# Minibinder mutations against a Staphylococcus linear amide C-N hydrolase

Target sequence: MCTSFTFTSQYDTTYLARTMDFAFELKAFPKVIPRNYQWETTYGKTFTFDYGFVGSAMKIDDVMFADGINEKGLSIAILNNNDFATYKPAPASHHINLGPESFIMWLLGTNASISHLKETIGNVRLIDEQNPVLGKTPAFHFIVTDQTGQSIVLVPNGGKLMLKDNPV

Starting binder: GRYFYLTLYANGGRMYTFRFEEDPGYFDEDESLEESLRAIARMLAEYAKDDPELKPLGERAAAARDIEELDRRFTDYLRVFADLQR

Predicted starting complex, target first:
Amino acid sequence: MCTSFTFTSQYDTTYLARTMDFAFELKAFPKVIPRNYQWETTYGKTFTFDYGFVGSAMKIDDVMFADGINEKGLSIAILNNNDFATYKPAPASHHINLGPESFIMWLLGTNASISHLKETIGNVRLIDEQNPVLGKTPAFHFIVTDQTGQSIVLVPNGGKLMLKDNPV
Amino acid sequence: GRYFYLTLYANGGRMYTFRFEEDPGYFDEDESLEESLRAIARMLAEYAKDDPELKPLGERAAAARDIEELDRRFTDYLRVFADLQR
């Protein structure tokens, strides 16, 4: 079971807390992605990252992040405790096409805040990258916090991320 | 065996990760802020039970009576934890 919440201390530190529990042994390790990292998505779009970040990475097939925070204080965690996320079967032009497991890379590497994210997220399209060996893509949703203490939940619906305020 | 992780991200890019071999507890998004922070304090106390420098701080955090004490004692714990990681 994976859970998360945010908390701003009386000392003005904002935390994103998360727990991560899987049915099988999973070793997470810290991983750093530097500023100006050159990244290519599965669908061929390239990015030079504006921000560096650190997070918990796992090696399942490839390395993926489960959570992280960038140098602007934007943080995110993947949650997988319900099965309502839906994705598109194929990429489309004029979109930022991403596998759901790659969303953290794009978010932390290219966004500074929730306000910034609201300007960019509308072009994101999450694609069901079904792998015949691994089975169906997990139903993810995401909790995001930024330096202001704001928090939102992002839920994929037909590959588009629906934004909900997270008051707790 | 399974592993359970508690991870905290703080302003300025600092990451704290705690690994457990048994379920240390959990918190639910429907819980109050105080209930969630208290659950974290209990996890921190469990993590520290065999560490002579962190153990008293974990016990103090787990014994906090209100959110102000939780916040203060949680912060103290993390400060010492960060120093020990150097």
């Amino acid at each position: 079971m994976c859970t998360s919440f945010t908390f701003t201390s009386q000392y003005d530190t904002t935390y994103l807390a998360r727990t991560m529990d899987f049915a099988f042994e999973l070793k997470a390790f810290p991983k750093v992605i530097p500023r100006n990292y050159q990244w290519e998505t599965t669908y061929g779009k390239t990015f030079t990252f504006d921000y560096g970040f650190v997070g918990s990475a796992m090696k399942i097939d490839d390395v993926m992040f489960a959570d992280g925070i960038n140098e602007k204080g934007l943080s995110i965690a993947i949650l997988n405790n319900n099965d309502f996320a839906t994705y598109k079967p194929a990429p489309a032009s004029h979109h930022i096409n991403l596998g759901p497991e790659s969303f953290i890379m794009w978010l932390l590497g290219t966004n500074a805040s929730i306000s910034h994210l609201k300007e960019t997220i509308g072009n994101v399209r999450l694609i069901d990258e079904q792998n015949p060996v691994l089975g169906k893509t997990p139903a993810f949703h995401f909790i995001v916090t930024d330096q202001t203490g704001q928090s939102i939940v992002l839920v994929p619906n037909g590959g588009k991320l629906m934004l909900k305020d997270n008051p707790v | 065996g399974r592993y359970f992780y508690l991870t905290l991200y703080a302003n300025g890019g600092r990451m704290y990760t705690f690994r457990f071999e048994e379920d240390p507890g959990y918190f639910d998004e429907d819980e109050s802020l105080e209930e969630s922070l208290r659950a974290i304090a209990r996890m921190l106390a469990e993590y520290a039970k065999d560490d002579p420098e962190l153990k008293p701080l974990g016990e103090r955090a787990a014994a906090a009576r209100d959110i102000e004490e939780l916040d203060r004692r949680f912060t103290d714990y993390l400060r010492v934890f960060a120093d020990l990681q150097r």

All structures and effects on binding described here come from computer prediction, not laboratory measurement.

## T to D at position 7

The binder's T7, in its first strand, pairs backbones with target R18 and packs against it. The aspartate design is predicted to be a much weaker binder than the starting baseline. D7 keeps the pairing and hydrogen-bonds to target S56, but sits beside target D67, so charge repulsion probably contributes.

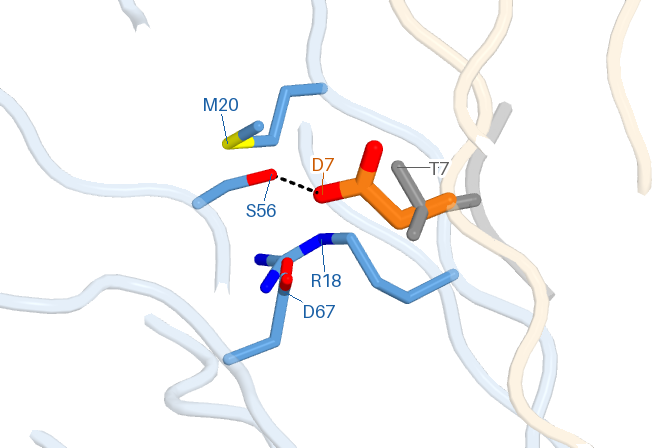
T to D at position 7 near target R18, S56 and D67, with the old side chain gray, the new one orange and target residues blue. Only one of the repeated predictions is pictured each time, with dashes for its possible hydrogen bonds; the discussion ignores those that don't recur across predictions.

## M to T at position 15, T to F at position 75

Binder M15, in the second strand, lies against target V54, G55 and S56, while binder T75, in the third helix, touches target Y11. Computed binding is far weaker. T15 only grazes target V54 and I69, and F75 only grazes target Y15. Both lose packing, so neither can be singled out.

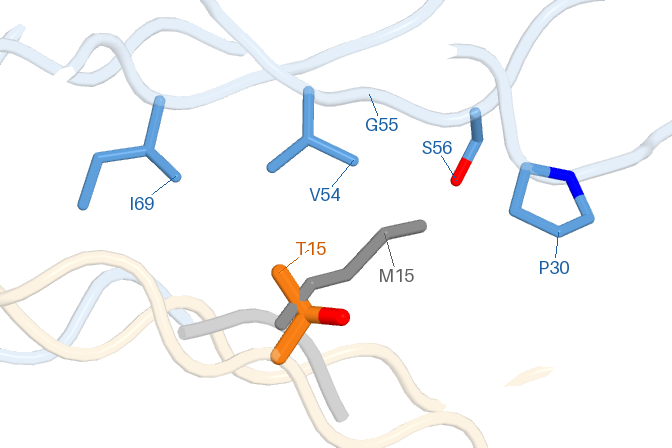
M to T at position 15, with target V54, G55, S56 and I69.

## M to N at position 15

Here M15, which covers target V54 to S56, changes alone. The predicted effect on binding is unfavorable. N15 touches target P30 instead, and a short polar amide is probably poor cover for the vacated patch.

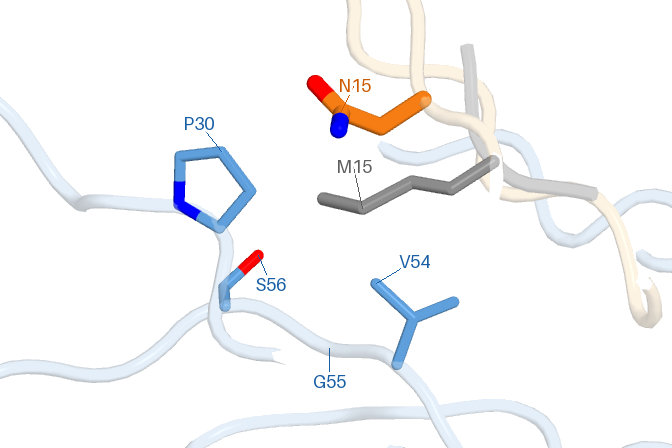
M to N at position 15, with target P30, V54, G55 and S56.

## L to D at position 6

The binder's L6, in the first strand, only brushes target R18 and T19. According to the prediction, this design binds far worse than the baseline. No reliable bound arrangement emerges. The sparse original contacts do not explain this; perhaps leucine supports the binder's own fold.

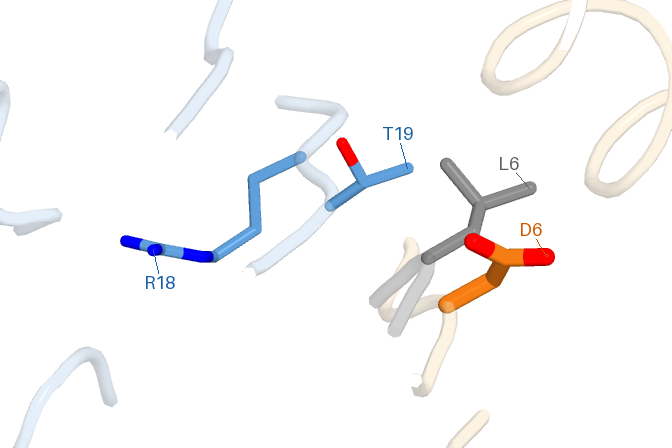
L to D at position 6, with target R18 and T19.

## N to F at position 11

Binder loop residue N11 hydrogen-bonds to the backbone of target T14 and touches target Q147. The mutant is expected to be a weaker binder. F11 lies elsewhere, against target G52 to V54, N70 and E71. This packing apparently cannot replace the lost hydrogen bonds.

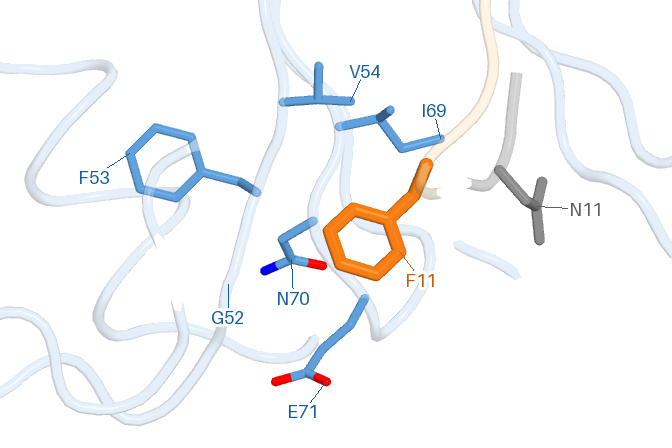
N to F at position 11, with target G52 to V54 and I69 to E71, the old binder overlaid on the new pose.

## F to N at position 27, F to M at position 74

Binder F27, in a loop, covers target T3, S4, F5, A17 and T19, and binder F74, in the third helix, meets target F7 and Y15. The calculation gives much weaker binding. Neither replacement holds a lasting contact. Losing two aromatic surfaces is the likely cause, though their shares are unknown.

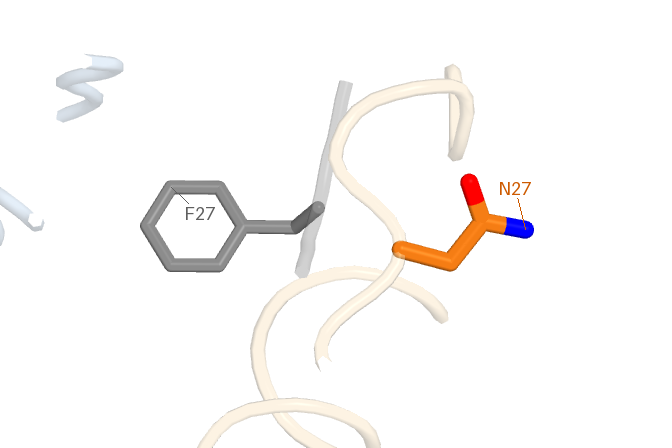
F to N at position 27, the old binder overlaid on the new pose, with no target residue near enough to draw.

## T to F at position 17

The binder's T17, in the second strand, has no persistent target contact. The predicted effect is favorable, and this design becomes the baseline. F17 reaches target F29 and P30, and binder G1 gains backbone pairing with target F24. The ring probably helps by covering nonpolar surface beyond threonine's reach.

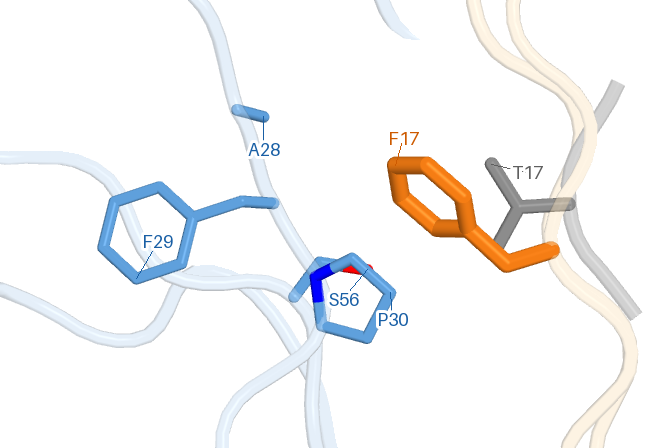
T to F at position 17, with target A28, F29, P30 and S56.

## L to I at position 8

Binder L8, in the first strand, rests on target A17. The mutant is predicted to bind much as the baseline does and is not kept. I8 rests on target Y15 instead, apparently trading one hydrophobic contact for a comparable one.

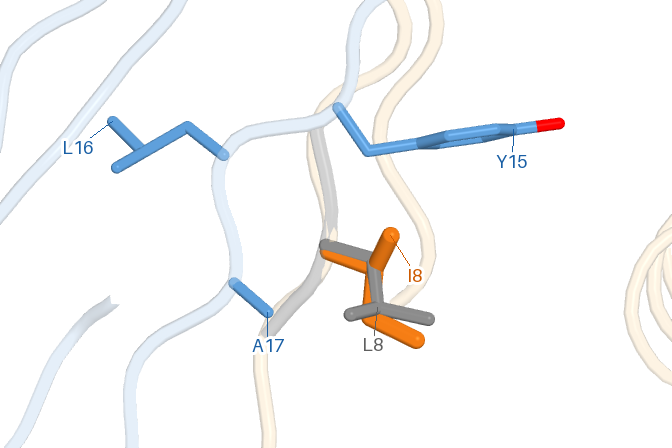
L to I at position 8, with target Y15, L16 and A17.

## D to G at position 28, S to H at position 36

Binder loop residue D28 makes no steady contact, while binder S36, in the first helix, touches target F5. This design is predicted to be a stronger binder, and both mutations join F17 in the baseline. H36 still meets F5, and G28 remains out of contact, but binder Y26 and F27 gain packing on target T3 and R18, respectively. Glycine may let the loop settle, or histidine may cover F5 better; the two are not separated.

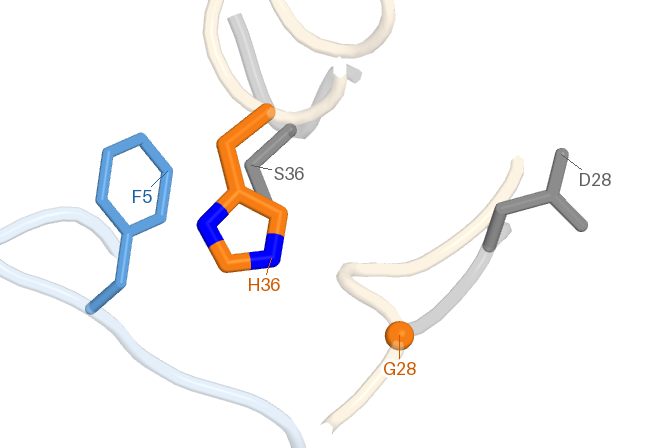
S to H at position 36 and D to G at position 28, with target F5.

## T to N at position 7

This mutation replaces binder T7, the backbone partner of target R18, with a neutral amide. Computed binding is weaker. N7 adds hydrogen bonds to target S56 and D67, but binder Y9 loses packing on target L16 and S75. Since aspartate also does poorly, shape may matter besides charge: branched threonine suits a strand better than either.

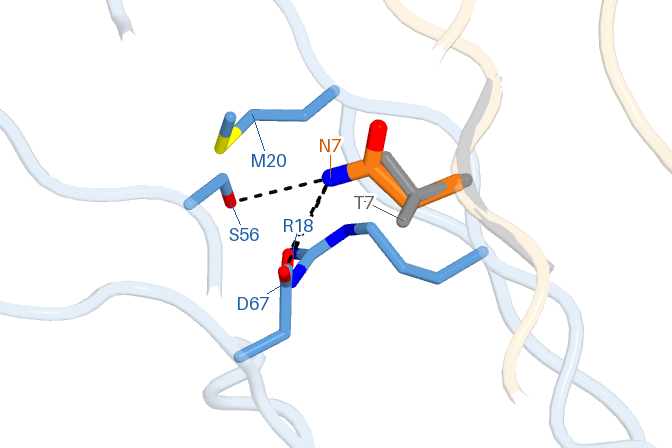
T to N at position 7, with target R18, M20, S56 and D67.

## F to L at position 4

Binder F4, in the first strand, packs against target D21. The modelled effect on binding is unfavorable. L4 retains that contact, so the explanation is uncertain, though the ring may offer a broader surface.

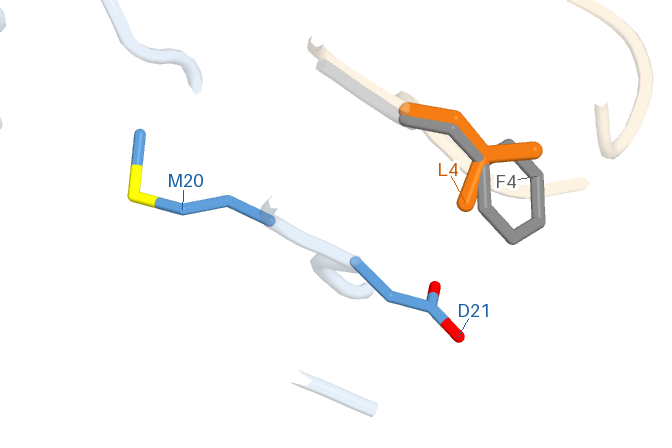
F to L at position 4, with target M20 and D21.

## E to K at position 22

The binder's E22 sits in a loop without regular target contact. Reversing its charge is predicted to make binding far worse than the baseline's. K22 has no regular contact either, and small hydrogen-bond changes elsewhere do not explain so large a loss.

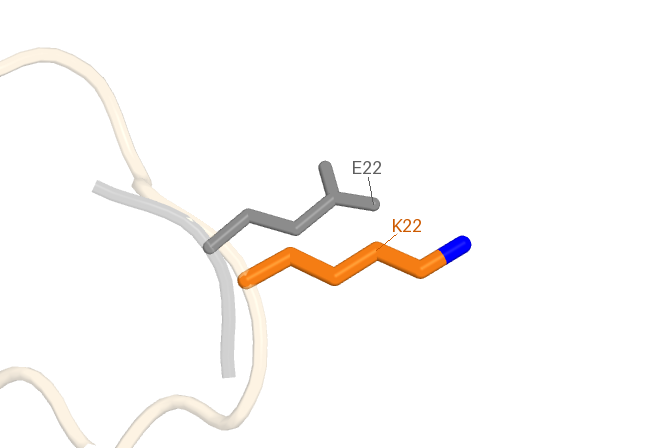
E to K at position 22, with no target residue near enough to draw.

## F to L at position 4, T to N at position 7

Binder F4 and T7, which meet target D21 and R18, now change together. The design is expected to be a much weaker binder. L4 and N7 make the same contacts as they do separately, and binder Y9 again loses target L16 and S75 packing. The two penalties appear to accumulate.

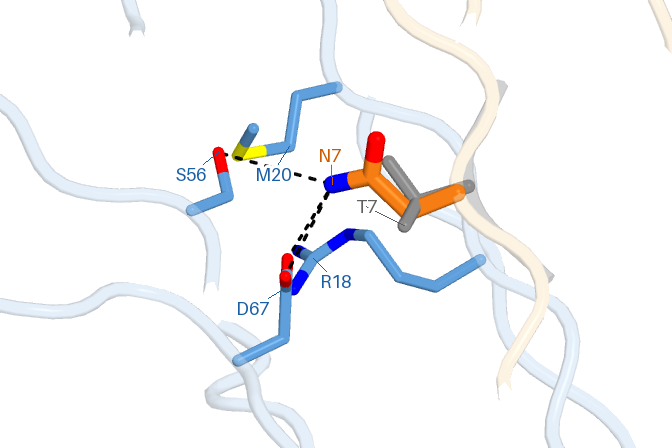
T to N at position 7 in the double mutant, with target R18, M20, S56 and D67.

## L to I at position 33

Binder L33, in the first helix, packs against target F7. Computed binding is essentially unaltered, and the baseline stays. I33 also meets F7, suggesting that either aliphatic shape serves.

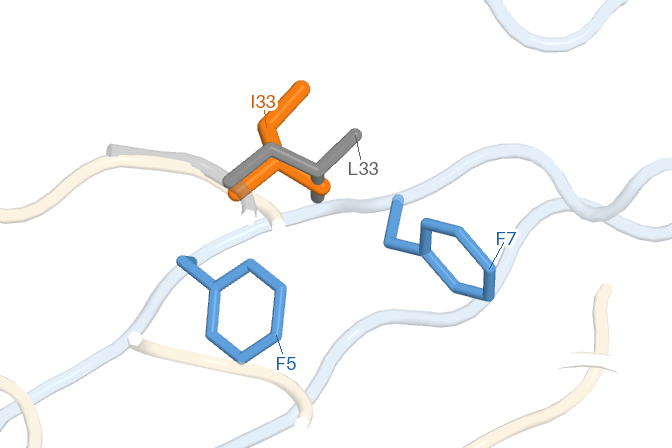
L to I at position 33, with target F5 and F7.

## F to W at position 27

In the baseline, binder F27 spans target T3 to F5 and A17 to T19. The predicted effect of tryptophan is unfavorable. W27 keeps T3, F5 and T19 but loses S4, A17 and R18, while binder Y26 leaves target M1 and T3. The larger ring probably fits less snugly.

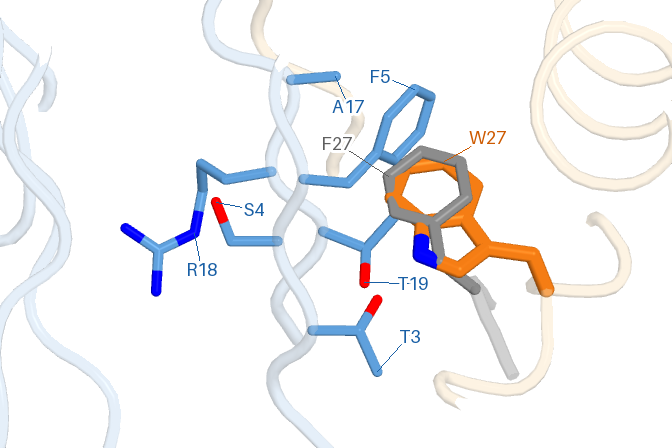
F to W at position 27, with target T3 to F5 and A17 to T19.

## M to A at position 15, L to I at position 33

Binder M15 now touches target P30 as well as V54 to S56, and binder L33 meets target F7. The design is predicted to bind about as well as the baseline and is not adopted. Both new side chains make only faint contact, but binder F17 shifts from target A28 and F29 onto V54 and G55. It may compensate for methionine, which the earlier position 15 designs, lacking this ring, could not do.

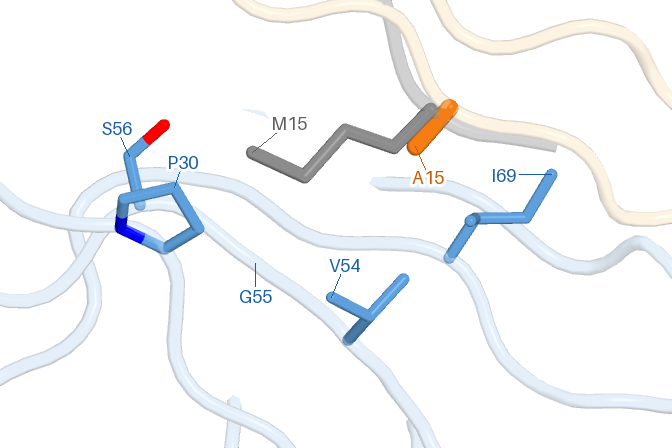
M to A at position 15, with target P30, V54 to S56 and I69.

## L to I at position 8, E to D at position 68

Binder L8 touches target A17, and the backbone of binder E68, in the third helix, hydrogen-bonds to target Q10. The mutant is predicted to be a weaker binder. I8 moves to target Y15, D68 keeps its bond, and binder Y9 loses some packing. Suspicion falls on aspartate, a poorer helix former, but I8 was neutral only on an earlier baseline, so this is uncertain.

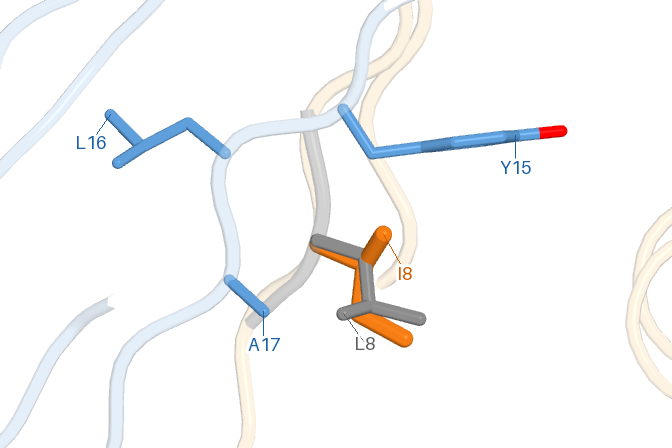
L to I at position 8 in the double mutant, with target Y15, L16 and A17.

## Y to N at position 9

Binder Y9 pairs backbones with target L16, packs against L16, D67 to I69 and S75, and hydrogen-bonds to D67 and the G68 backbone. Computed binding is far weaker with asparagine. The model cannot place this binder confidently, suggesting that tyrosine's reach and bulk anchor the strand.

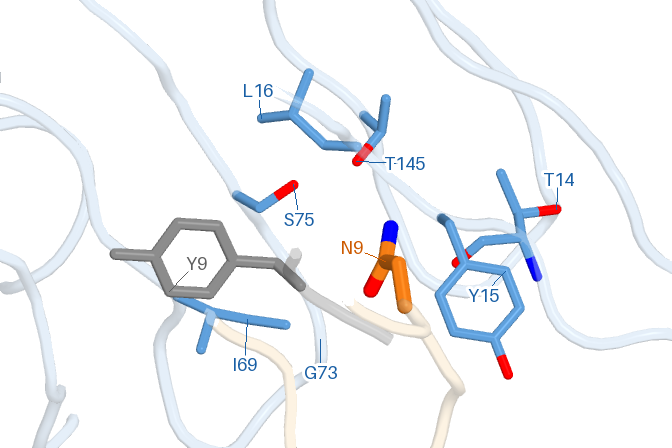
Y to N at position 9, overlaid on the earlier design's pose, with target T14 to L16, I69, G73 and S75.

## What the predictions favor

The best design carries T to F at position 17, D to G at position 28 and S to H at position 36. It has a confidently modelled interface and is predicted to bind far better than the starting binder.

Final sequence: GRYFYLTLYANGGRMYFFRFEEDPGYFGEDESLEEHLRAIARMLAEYAKDDPELKPLGERAAAARDIEELDRRFTDYLRVFADLQR

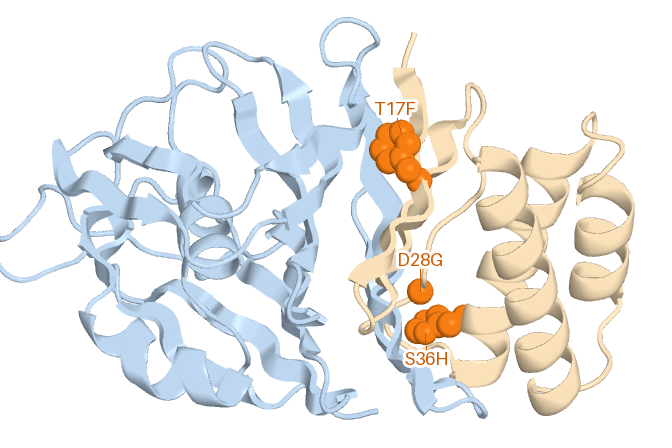
The final complex, with the target pale blue, the binder pale orange and the changed side chains as orange spheres.

The predictions favor a binder strand that pairs with the target's backbone from T14 to F24. Along it, the binder does best with phenylalanine at position 4, threonine at 7, tyrosine at 9 and hydrogen-bonding asparagine at 11. Binder F17 covers target F29 and P30, and seems to make room for a smaller residue at 15.

Around target F5, F7 and Y15, the favored surface is largely hydrophobic: binder F27, leucine or isoleucine at 33, and probably F74. G28 and H36 are supported as a pair.

The predictions discourage aspartate at binder position 6, aspartate or asparagine at 7, a short polar residue at 9, lysine at 22 and tryptophan at 27. Extra hydrogen bonds or extra bulk do not by themselves improve predicted binding, and positions with little target contact can still matter greatly.